A binder for the bacterial thioredoxin domain-containing protein from Pseudomonadota faces a site built largely from loops. Nonpolar side chains lie there among polar groups and exposed stretches of main chain, so the chemical problem is to cover the former without leaving the latter short of hydrogen-bond partners. All structures and outcomes described here come from a structural model, and although plausible, they have not been verified by experiment.

The target sequence is: MALTMMTRLPVQAAEVGHPAPRFELPGRAGAISLDAYKGKVVYLDFWASWCGPCKQSFPWMNTMQERYRDQGLRVVAINVDQKSDDASSFLKDNPASFDIAFDPAGKTPLVYDNKGMPGSVLIGPDGKVLMVHSGFKQQERAELERRIQLALAAAGNAR

The starting binder, a 64-residue minibinder, is: MKKLGFTIKRVNGMLWAKSDEDPNPVLLGTKPKFSDEESREALRKYVKENKIKNFDESRVKFLD

Here is the predicted structure of the unmutated complex.
Amino acid sequence: MALTMMTRLPVQAAEVGHPAPRFELPGRAGAISLDAYKGKVVYLDFWASWCGPCKQSFPWMNTMQERYRDQGLRVVAINVDQKSDDASSFLKDNPASFDIAFDPAGKTPLVYDNKGMPGSVLIGPDGKVLMVHSGFKQQERAELERRIQLALAAAGNAR
Amino acid sequence: MKKLGFTIKRVNGMLWAKSDEDPNPVLLGTKPKFSDEESREALRKYVKENKIKNFDESRVKFLD
């Protein structure tokens, strides 16, 4: 029995310094589980086909994945569309080299207390939240990348 | 000062809103179903909490 009833606890689910909530969701090539990324820095993204700024964030996330994969970055994007055709149409027009998970019931963003679209959570190699960010604006790209670089550097120093 | 409208999207018990000037939606609330009036009430609360001075409720659109 999953702890889906964890939404009854007003835990600071995606709060800096606290463990990120677990999930296991269908992906394009099998299940996507947060636990599988232990030891990696995870850039977690909530997105929907109706989200205009997600069209700008996807190319940037592709670049981040390519640039930092070998340093231990994993980009994981959770779709919250109810209809799979809407998600598939978006992905055809906005291809992703990073992992895609599907949550048509919209439960994971509720557990995370996600308030943005796109909504972003940076998670350290120990599973703790390092950053929560709402939205995506072009002028924020440099600062978001700096936060990723800091997380990767901190993970390397801890080894 | 230009009057500020909002677009509302309701999906999976989530109430999303974006202003005319910021394409990034924000979550206003969650419940199984939001009526149009409940959506407007949530938006008015958001506007008050964020001290948005130029909000014009007649410029609210529902995307669905």

At the outset, the binder's Lys9, Val11, Trp16 and Pro25 surround the target's Trp50, and Trp16 also spans target residues Lys115 to Met117. Binder Asn12, Asn24 and Leu27 supply hydrogen bonds, and binder Asp22 forms a salt bridge with target Lys137. Every mutation below is made in the binder, and each design is compared with the baseline, the best design up to that point.

## Design 1: L27I

The L27I mutation lowers predicted affinity. Leu27, in the binder's third strand, rests against target Lys115 and shares a main-chain hydrogen bond with it. The model cannot place the isoleucine variant reliably, so its contacts are unknown. Branching next to the backbone may disturb this pairing, but that is conjecture.

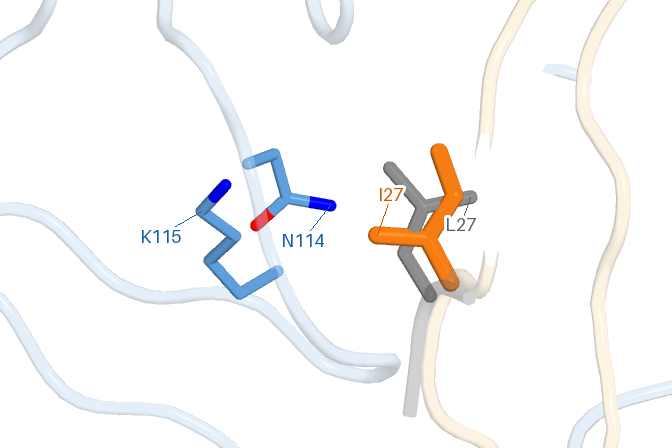
The L27I site beside target Asn114 and Lys115, with the old side chain in gray, the new one in orange and target residues in blue. Dashes in these pictures mark polar contacts in a single prediction; the text goes by what most predictions agree on, which may be fewer bonds.

## Design 2: V11S and K18H

With V11S and K18H together, the design ranks higher. In the first strand, Val11 lies against target Trp50 and Gln82, whereas the smaller, polar serine only grazes these residues and Val80. Position 18 has no persistent contact with the target as either lysine or histidine. The contacts do not explain the gain, and neither mutation can be credited alone. Both enter the baseline.

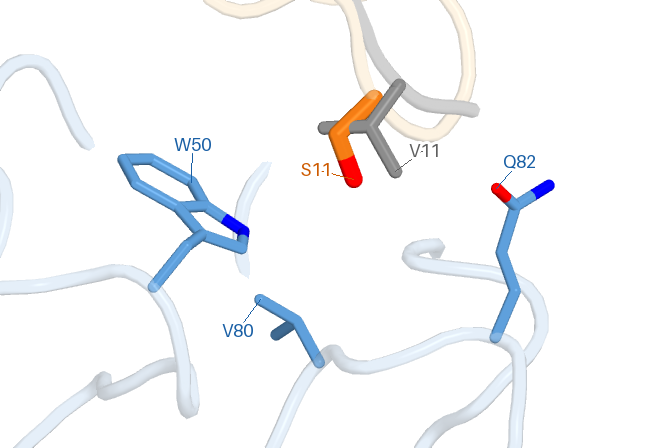
V11S with target Trp50, Val80 and Gln82.

## Design 3: K9W

Predicted affinity is much lower with K9W. Both side chains touch target Trp50 from the first strand, so the indole finds no additional partner. The slender, flexible lysine may fit beside the target's ring more easily than a second rigid ring does.

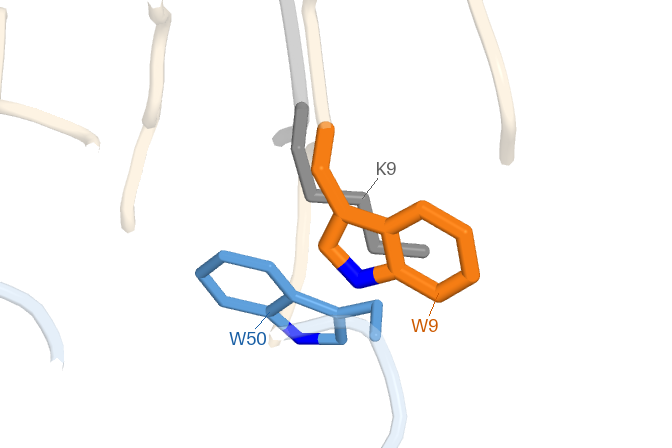
K9W next to target Trp50.

## Design 4: P23V and P25L

Replacing two loop prolines, through P23V and P25L, gives higher predicted affinity. Val23 retains the contact with target Pro53. Leu25 still meets target Trp50 and Met117, but also reaches Cys51 and forms a main-chain hydrogen bond with Met117, while binder Ser11 settles against Trp50.

Proline lacks an amide hydrogen and restricts the backbone, so its removal plausibly lets the loop pair with the target. The two effects are not separated, and both mutations are carried forward.

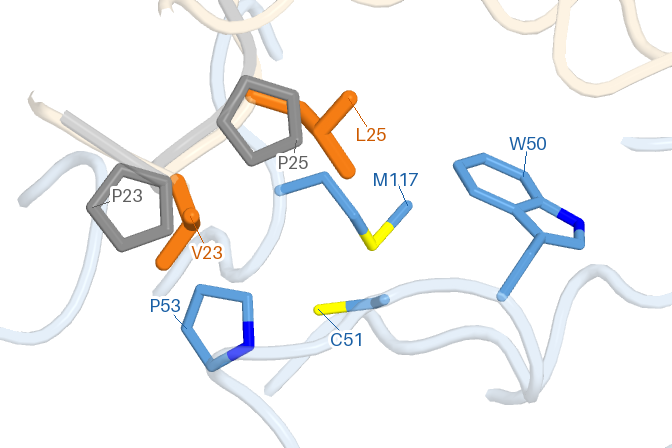
P25L and P23V among target Trp50, Cys51, Pro53 and Met117.

## Design 5: L25I

The L25I design ranks far lower. Isoleucine keeps the contacts of leucine, including the hydrogen bond, and adds target Pro53. Elsewhere, however, binder Ser11 leaves Trp50, binder Trp16 leaves Lys115, and the salt bridge from Asp22 breaks. Moving the branch onto the β-carbon appears to shift the binder, at a cost that spreads well beyond the mutated residue.

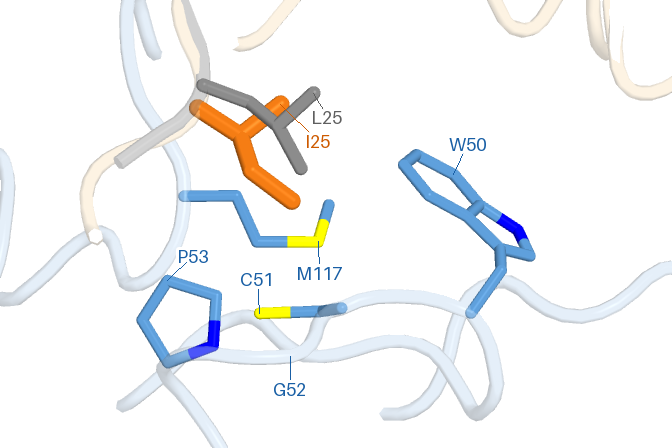
L25I with target Trp50, Cys51, Gly52, Pro53 and Met117.

## Design 6: N24R

N24R leads to lower predicted affinity. Asn24 touches target Pro53 and Gly135 and hydrogen-bonds to the main chain of Phe136, whereas arginine lies along Ser134 and Gly135 without that bond.

The binder's neighboring residues rearrange: Val23 moves from Pro53 to Lys137, Leu25 loses Met117, and Asp22 loses its salt bridge. New contacts, from His18 to target Pro53 and from Ser11 to target Gln82, evidently do not compensate. The short amide probably holds this loop in register.

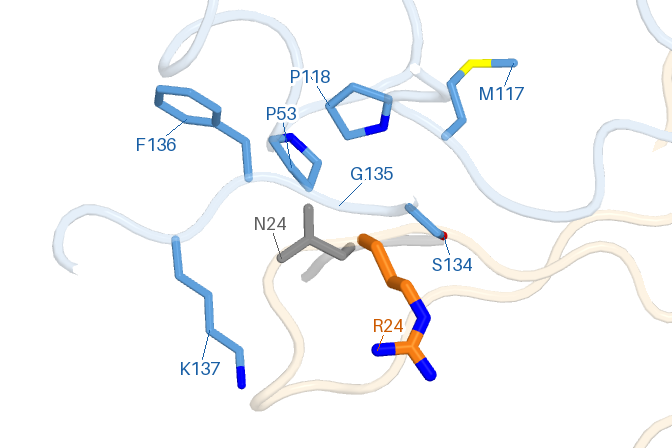
N24R amid target Pro53, Met117, Pro118 and Ser134 through Lys137.

## Design 7: M14W

A large fall in predicted affinity follows M14W. In the baseline, Met14 of the second strand leans on target Leu110. Tryptophan touches both Leu110 and Pro109, but binder Leu25 loses its contact with target Cys51. The bulky ring may reach further over this helical patch only by displacing the binder.

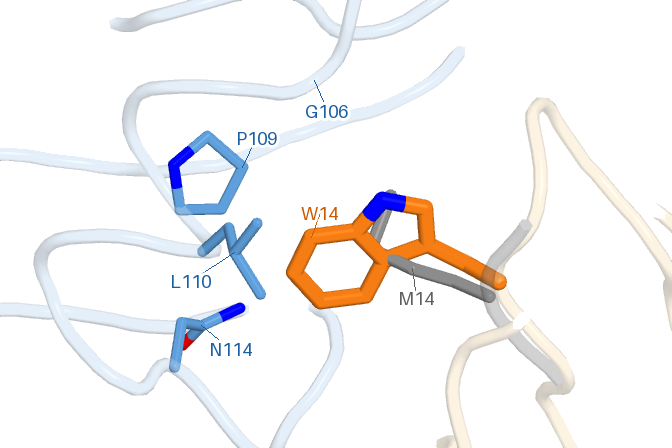
M14W near target Gly106, Pro109, Leu110 and Asn114.

## Design 8: N12L and L27A

Combining N12L with L27A ranks the design far below the baseline. The loop residue Asn12 hydrogen-bonds to target Gln82 and to the main chain of Pro104. Leucine fills the same region, touching Val80, Gln82 and Pro104 through Gly106, but can make neither bond. Ala27 preserves the pairing with target Lys115 while offering less nonpolar surface. The lost hydrogen bonds are a likely cause, though either mutation could contribute.

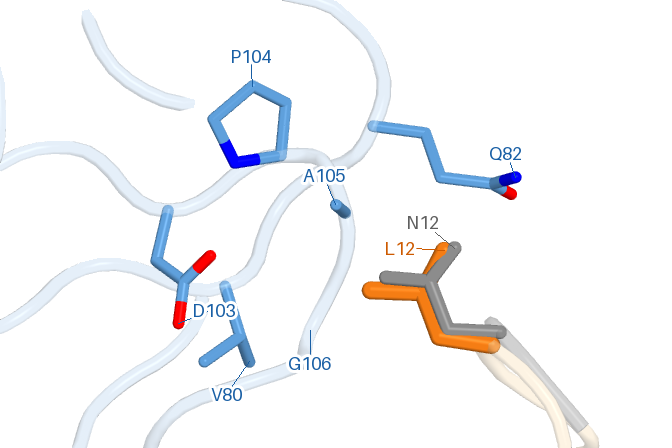
N12L with target Val80, Gln82 and Asp103 through Gly106.

## Design 9: W16T and L25Y

For W16T with L25Y, predicted affinity is far lower. The model finds no dependable binding arrangement, so only the former contacts can be described: Trp16 and Leu25 both cover target Trp50 and Met117. Threonine would remove much of that cover, and tyrosine would bring a hydroxyl toward a largely nonpolar surface. Their separate effects are unknown.

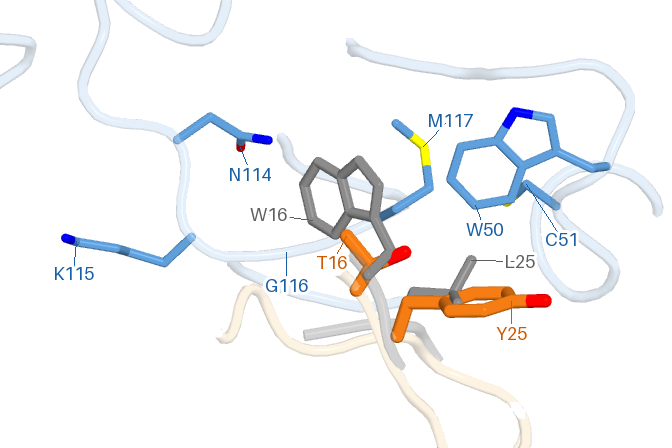
L25Y and W16T with target Trp50, Cys51 and Asn114 through Met117.

## Design 10: N12Y and W16L

The pair N12Y and W16L ranks much lower. Its position on the target is too uncertain for contacts to be assigned. Tyrosine replaces the compact amide that bonds to target Gln82 and Pro104, and leucine is probably too small to bridge target Trp50 and the Lys115 to Met117 segment as the indole does.

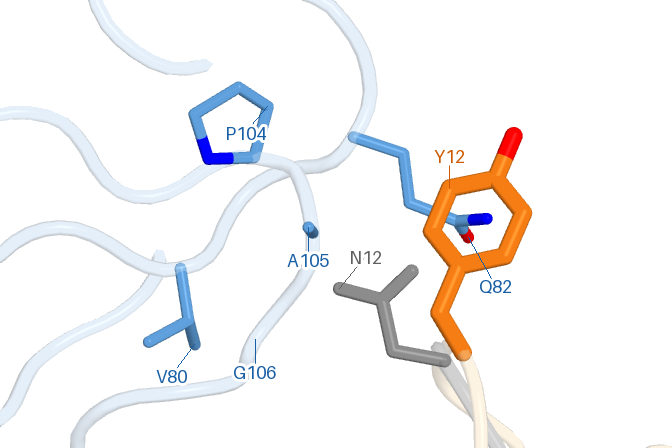
N12Y, laid onto the earlier design's pose, with target Val80, Gln82, Pro104, Ala105 and Gly106.

## Design 11: L25I and L63Y

When L25I is accompanied by L63Y, predicted affinity drops sharply. Position 63 stays clear of the target in both forms. Ile25 again adds target Pro53, and again binder Trp16 loses Lys115 and Asp22 loses its salt bridge; here binder Asn24 also leaves Pro53. Since L25I alone does comparable harm, it is sufficient to account for the result.

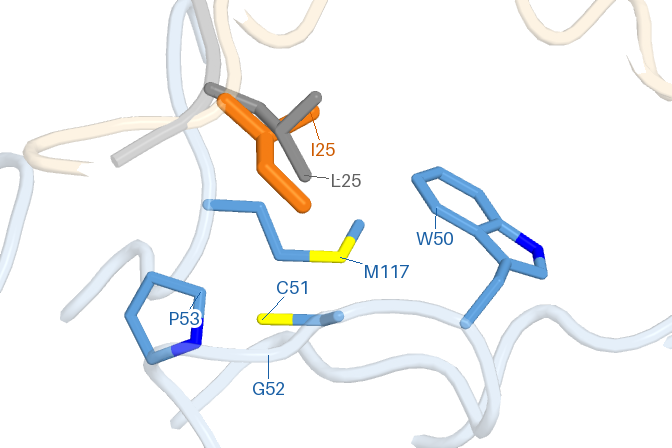
L25I beside target Trp50, Cys51 through Pro53, and Met117.

## Design 12: K9M and L27W

K9M and L27W together place the design much lower in rank. Met9 still touches target Trp50, and Trp27 keeps both the contact and the main-chain bond with Lys115, but binder Met14 slips off target Leu110. Crowding by the new indole or loss of the lysine's charge could be responsible, and the contacts do not distinguish them.

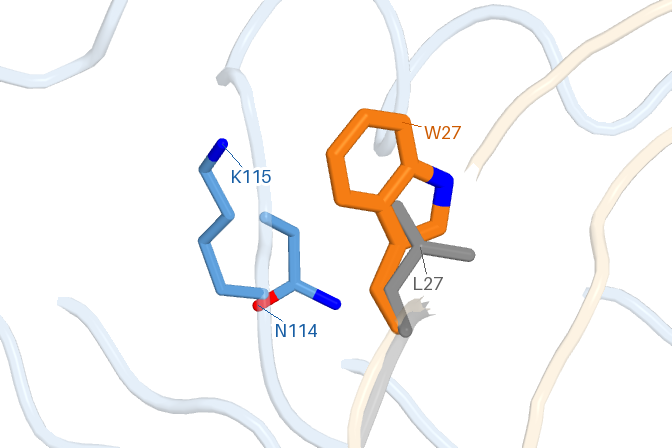
L27W beside target Asn114 and Lys115.

## Design 13: N12F and L63I

Predicted affinity is substantially lower for N12F with L63I. Phenylalanine touches target Gln82 and Ala105 but gives up the hydrogen bonds of asparagine. Position 63 remains away from the interface, so the change at position 12 is the likelier cause, consistent with a polar niche that nonpolar contact alone does not satisfy.

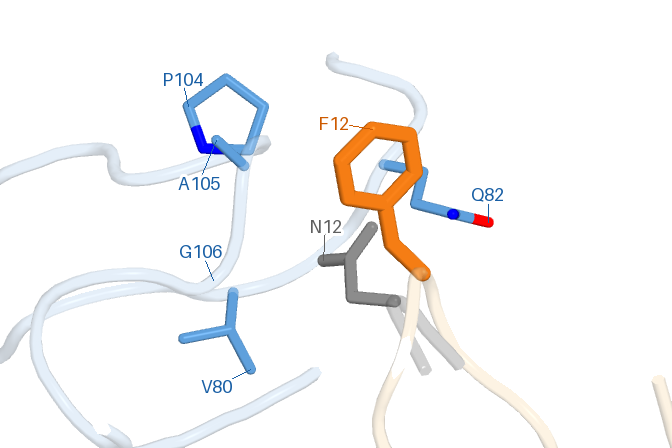
N12F with target Val80, Gln82 and Pro104 through Gly106.

## Design 14: D22E and L27F

The design carrying D22E and L27F ranks lower. Glu22 maintains the salt bridge to target Lys137. Phe27 keeps its interactions with target Lys115 and extends to Leu110, while binder Trp16 loses contact with Lys115. The larger ring may intrude on the tryptophan's position, although a cost from the longer acid cannot be excluded.

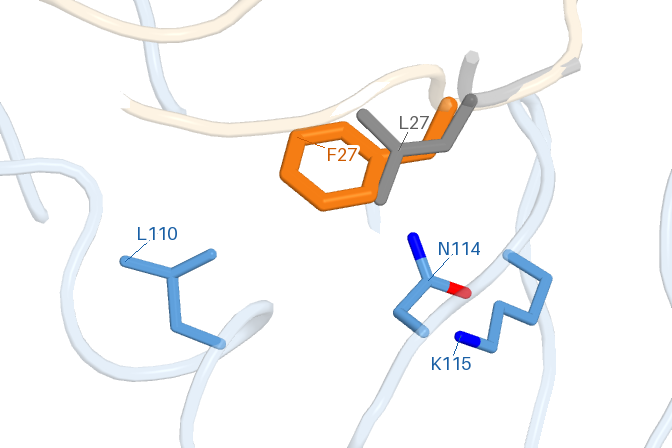
L27F with target Leu110, Asn114 and Lys115.

## Design 15: M14L

With M14L, predicted affinity is lower. Leucine meets target Leu110 just as methionine does, so the contacts offer no explanation. Taken with M14W, the result suggests that an unbranched, flexible side chain adapts best to this patch.

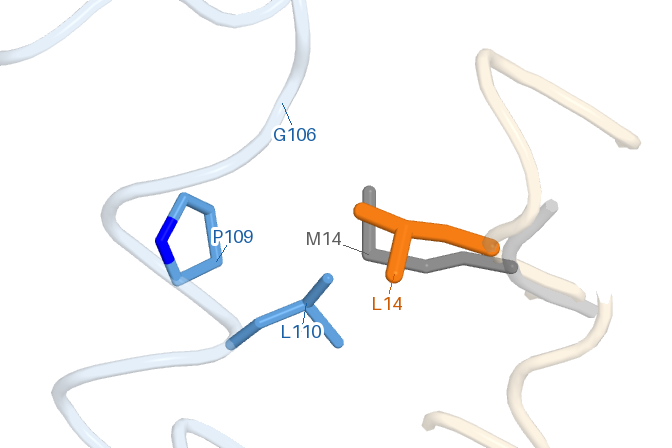
M14L near target Gly106, Pro109 and Leu110.

## Design 16: K9W and W16Y

Introducing K9W and W16Y lowers the ranking greatly. Trp9 touches target Trp50, as lysine does. Tyr16 holds Trp50 and Met117 but no longer reaches target Lys115 or Gly116. Because K9W is strongly unfavorable by itself, the cost of the smaller ring at position 16 cannot be judged.

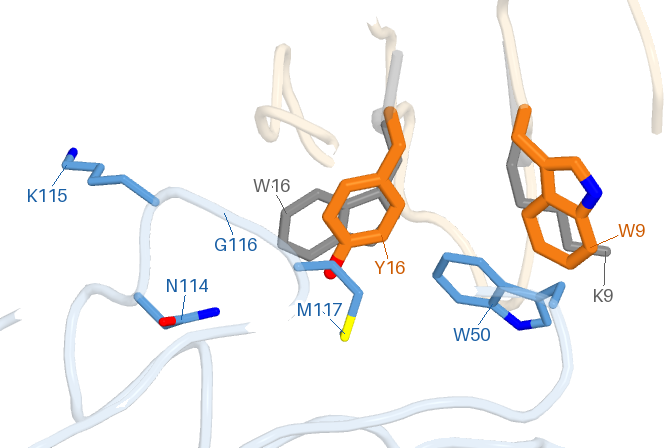
W16Y and K9W with target Trp50 and Asn114 through Met117.

## Design 17: L25F

L25F yields higher predicted affinity. Phenylalanine retains the contacts with target Trp50 and Met117 and the main-chain bond to Met117, although it no longer touches Cys51. A flat, nonpolar ring probably complements the indole and thioether better than leucine does, while avoiding the β-branch of isoleucine. The mutation joins the baseline.

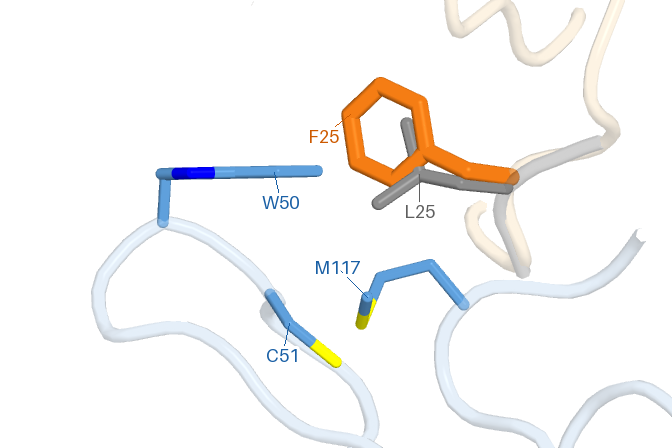
L25F with target Trp50, Cys51 and Met117.

## Design 18: N24V and T30M

Adding N24V and T30M leaves predicted affinity far lower. Val24 cannot reproduce the side-chain bond to target Phe136, and it leaves Pro53 to lie against Gly116, Met117, Ser134 and Gly135. As with N24R, binder Val23 moves from Pro53 to Lys137 and the salt bridge disappears, although binder Phe25 gains Cys51. Met30 touches target Leu110 as threonine does, but binder Met14 loses that contact. Each mutation may thus disturb its own part of the interface.

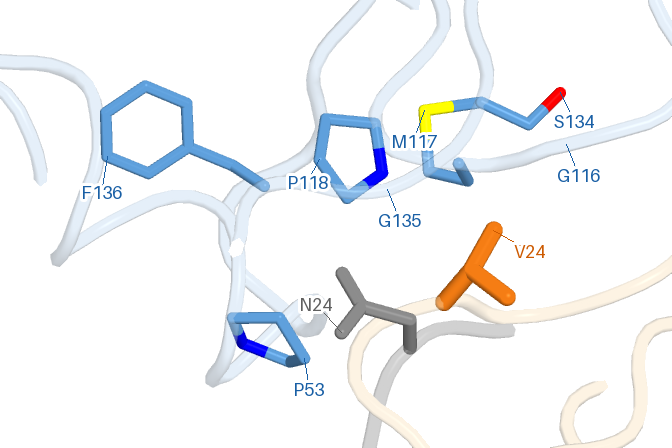
N24V amid target Pro53, Gly116 through Pro118, and Ser134 through Phe136.

## The final design

Design 17 is the best overall and ranks far higher than the starting binder, with a confidently predicted interface. It carries V11S, K18H, P23V and P25F, the last reached by way of leucine.

Its sequence is: MKKLGFTIKRSNGMLWAHSDEDVNFVLLGTKPKFSDEESREALRKYVKENKIKNFDESRVKFLD

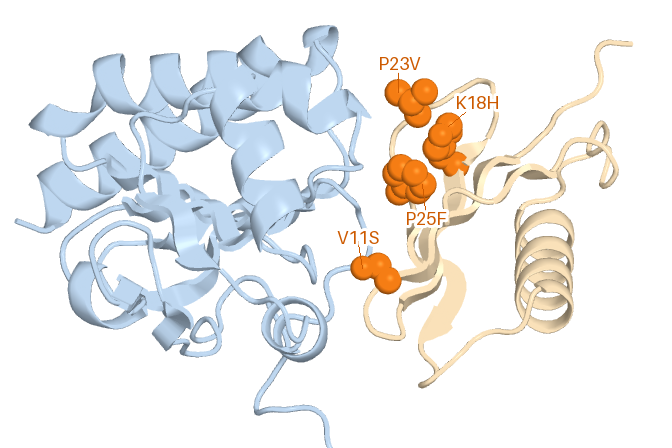
The whole final complex, with the target in pale blue, the binder in pale orange and the side chains that differ from the start as orange spheres.

## What the target asks of a binder

The predictions favor a nonpolar core around target Trp50 and Met117, formed by binder Phe25 and Trp16, with Lys9 alongside. Position 25 does best with a nonpolar ring and a backbone free to pair with Met117. Tryptophan appears suited to position 16, although its replacements are only tested alongside other mutations.

Around this core, the model prefers short amides. Binder Asn12 bonds to target Gln82 and the main chain of Val80 and Pro104, and binder Asn24 bonds to the main chain of Phe136. Binder Asp22 supplies a negative charge for target Lys137, and Val23 covers Pro53. On the other flank, moderate size is favored: Met14 against target Pro109 and Leu110, Thr30 against Leu110, and Leu27 paired with Lys115.

The predictions argue against isoleucine at binder positions 25 and 27, tryptophan at 9 and 14, and loss of either asparagine's hydrogen bonds. An added local contact is a poor guide at this site, because it often comes at the expense of interactions elsewhere in the interface.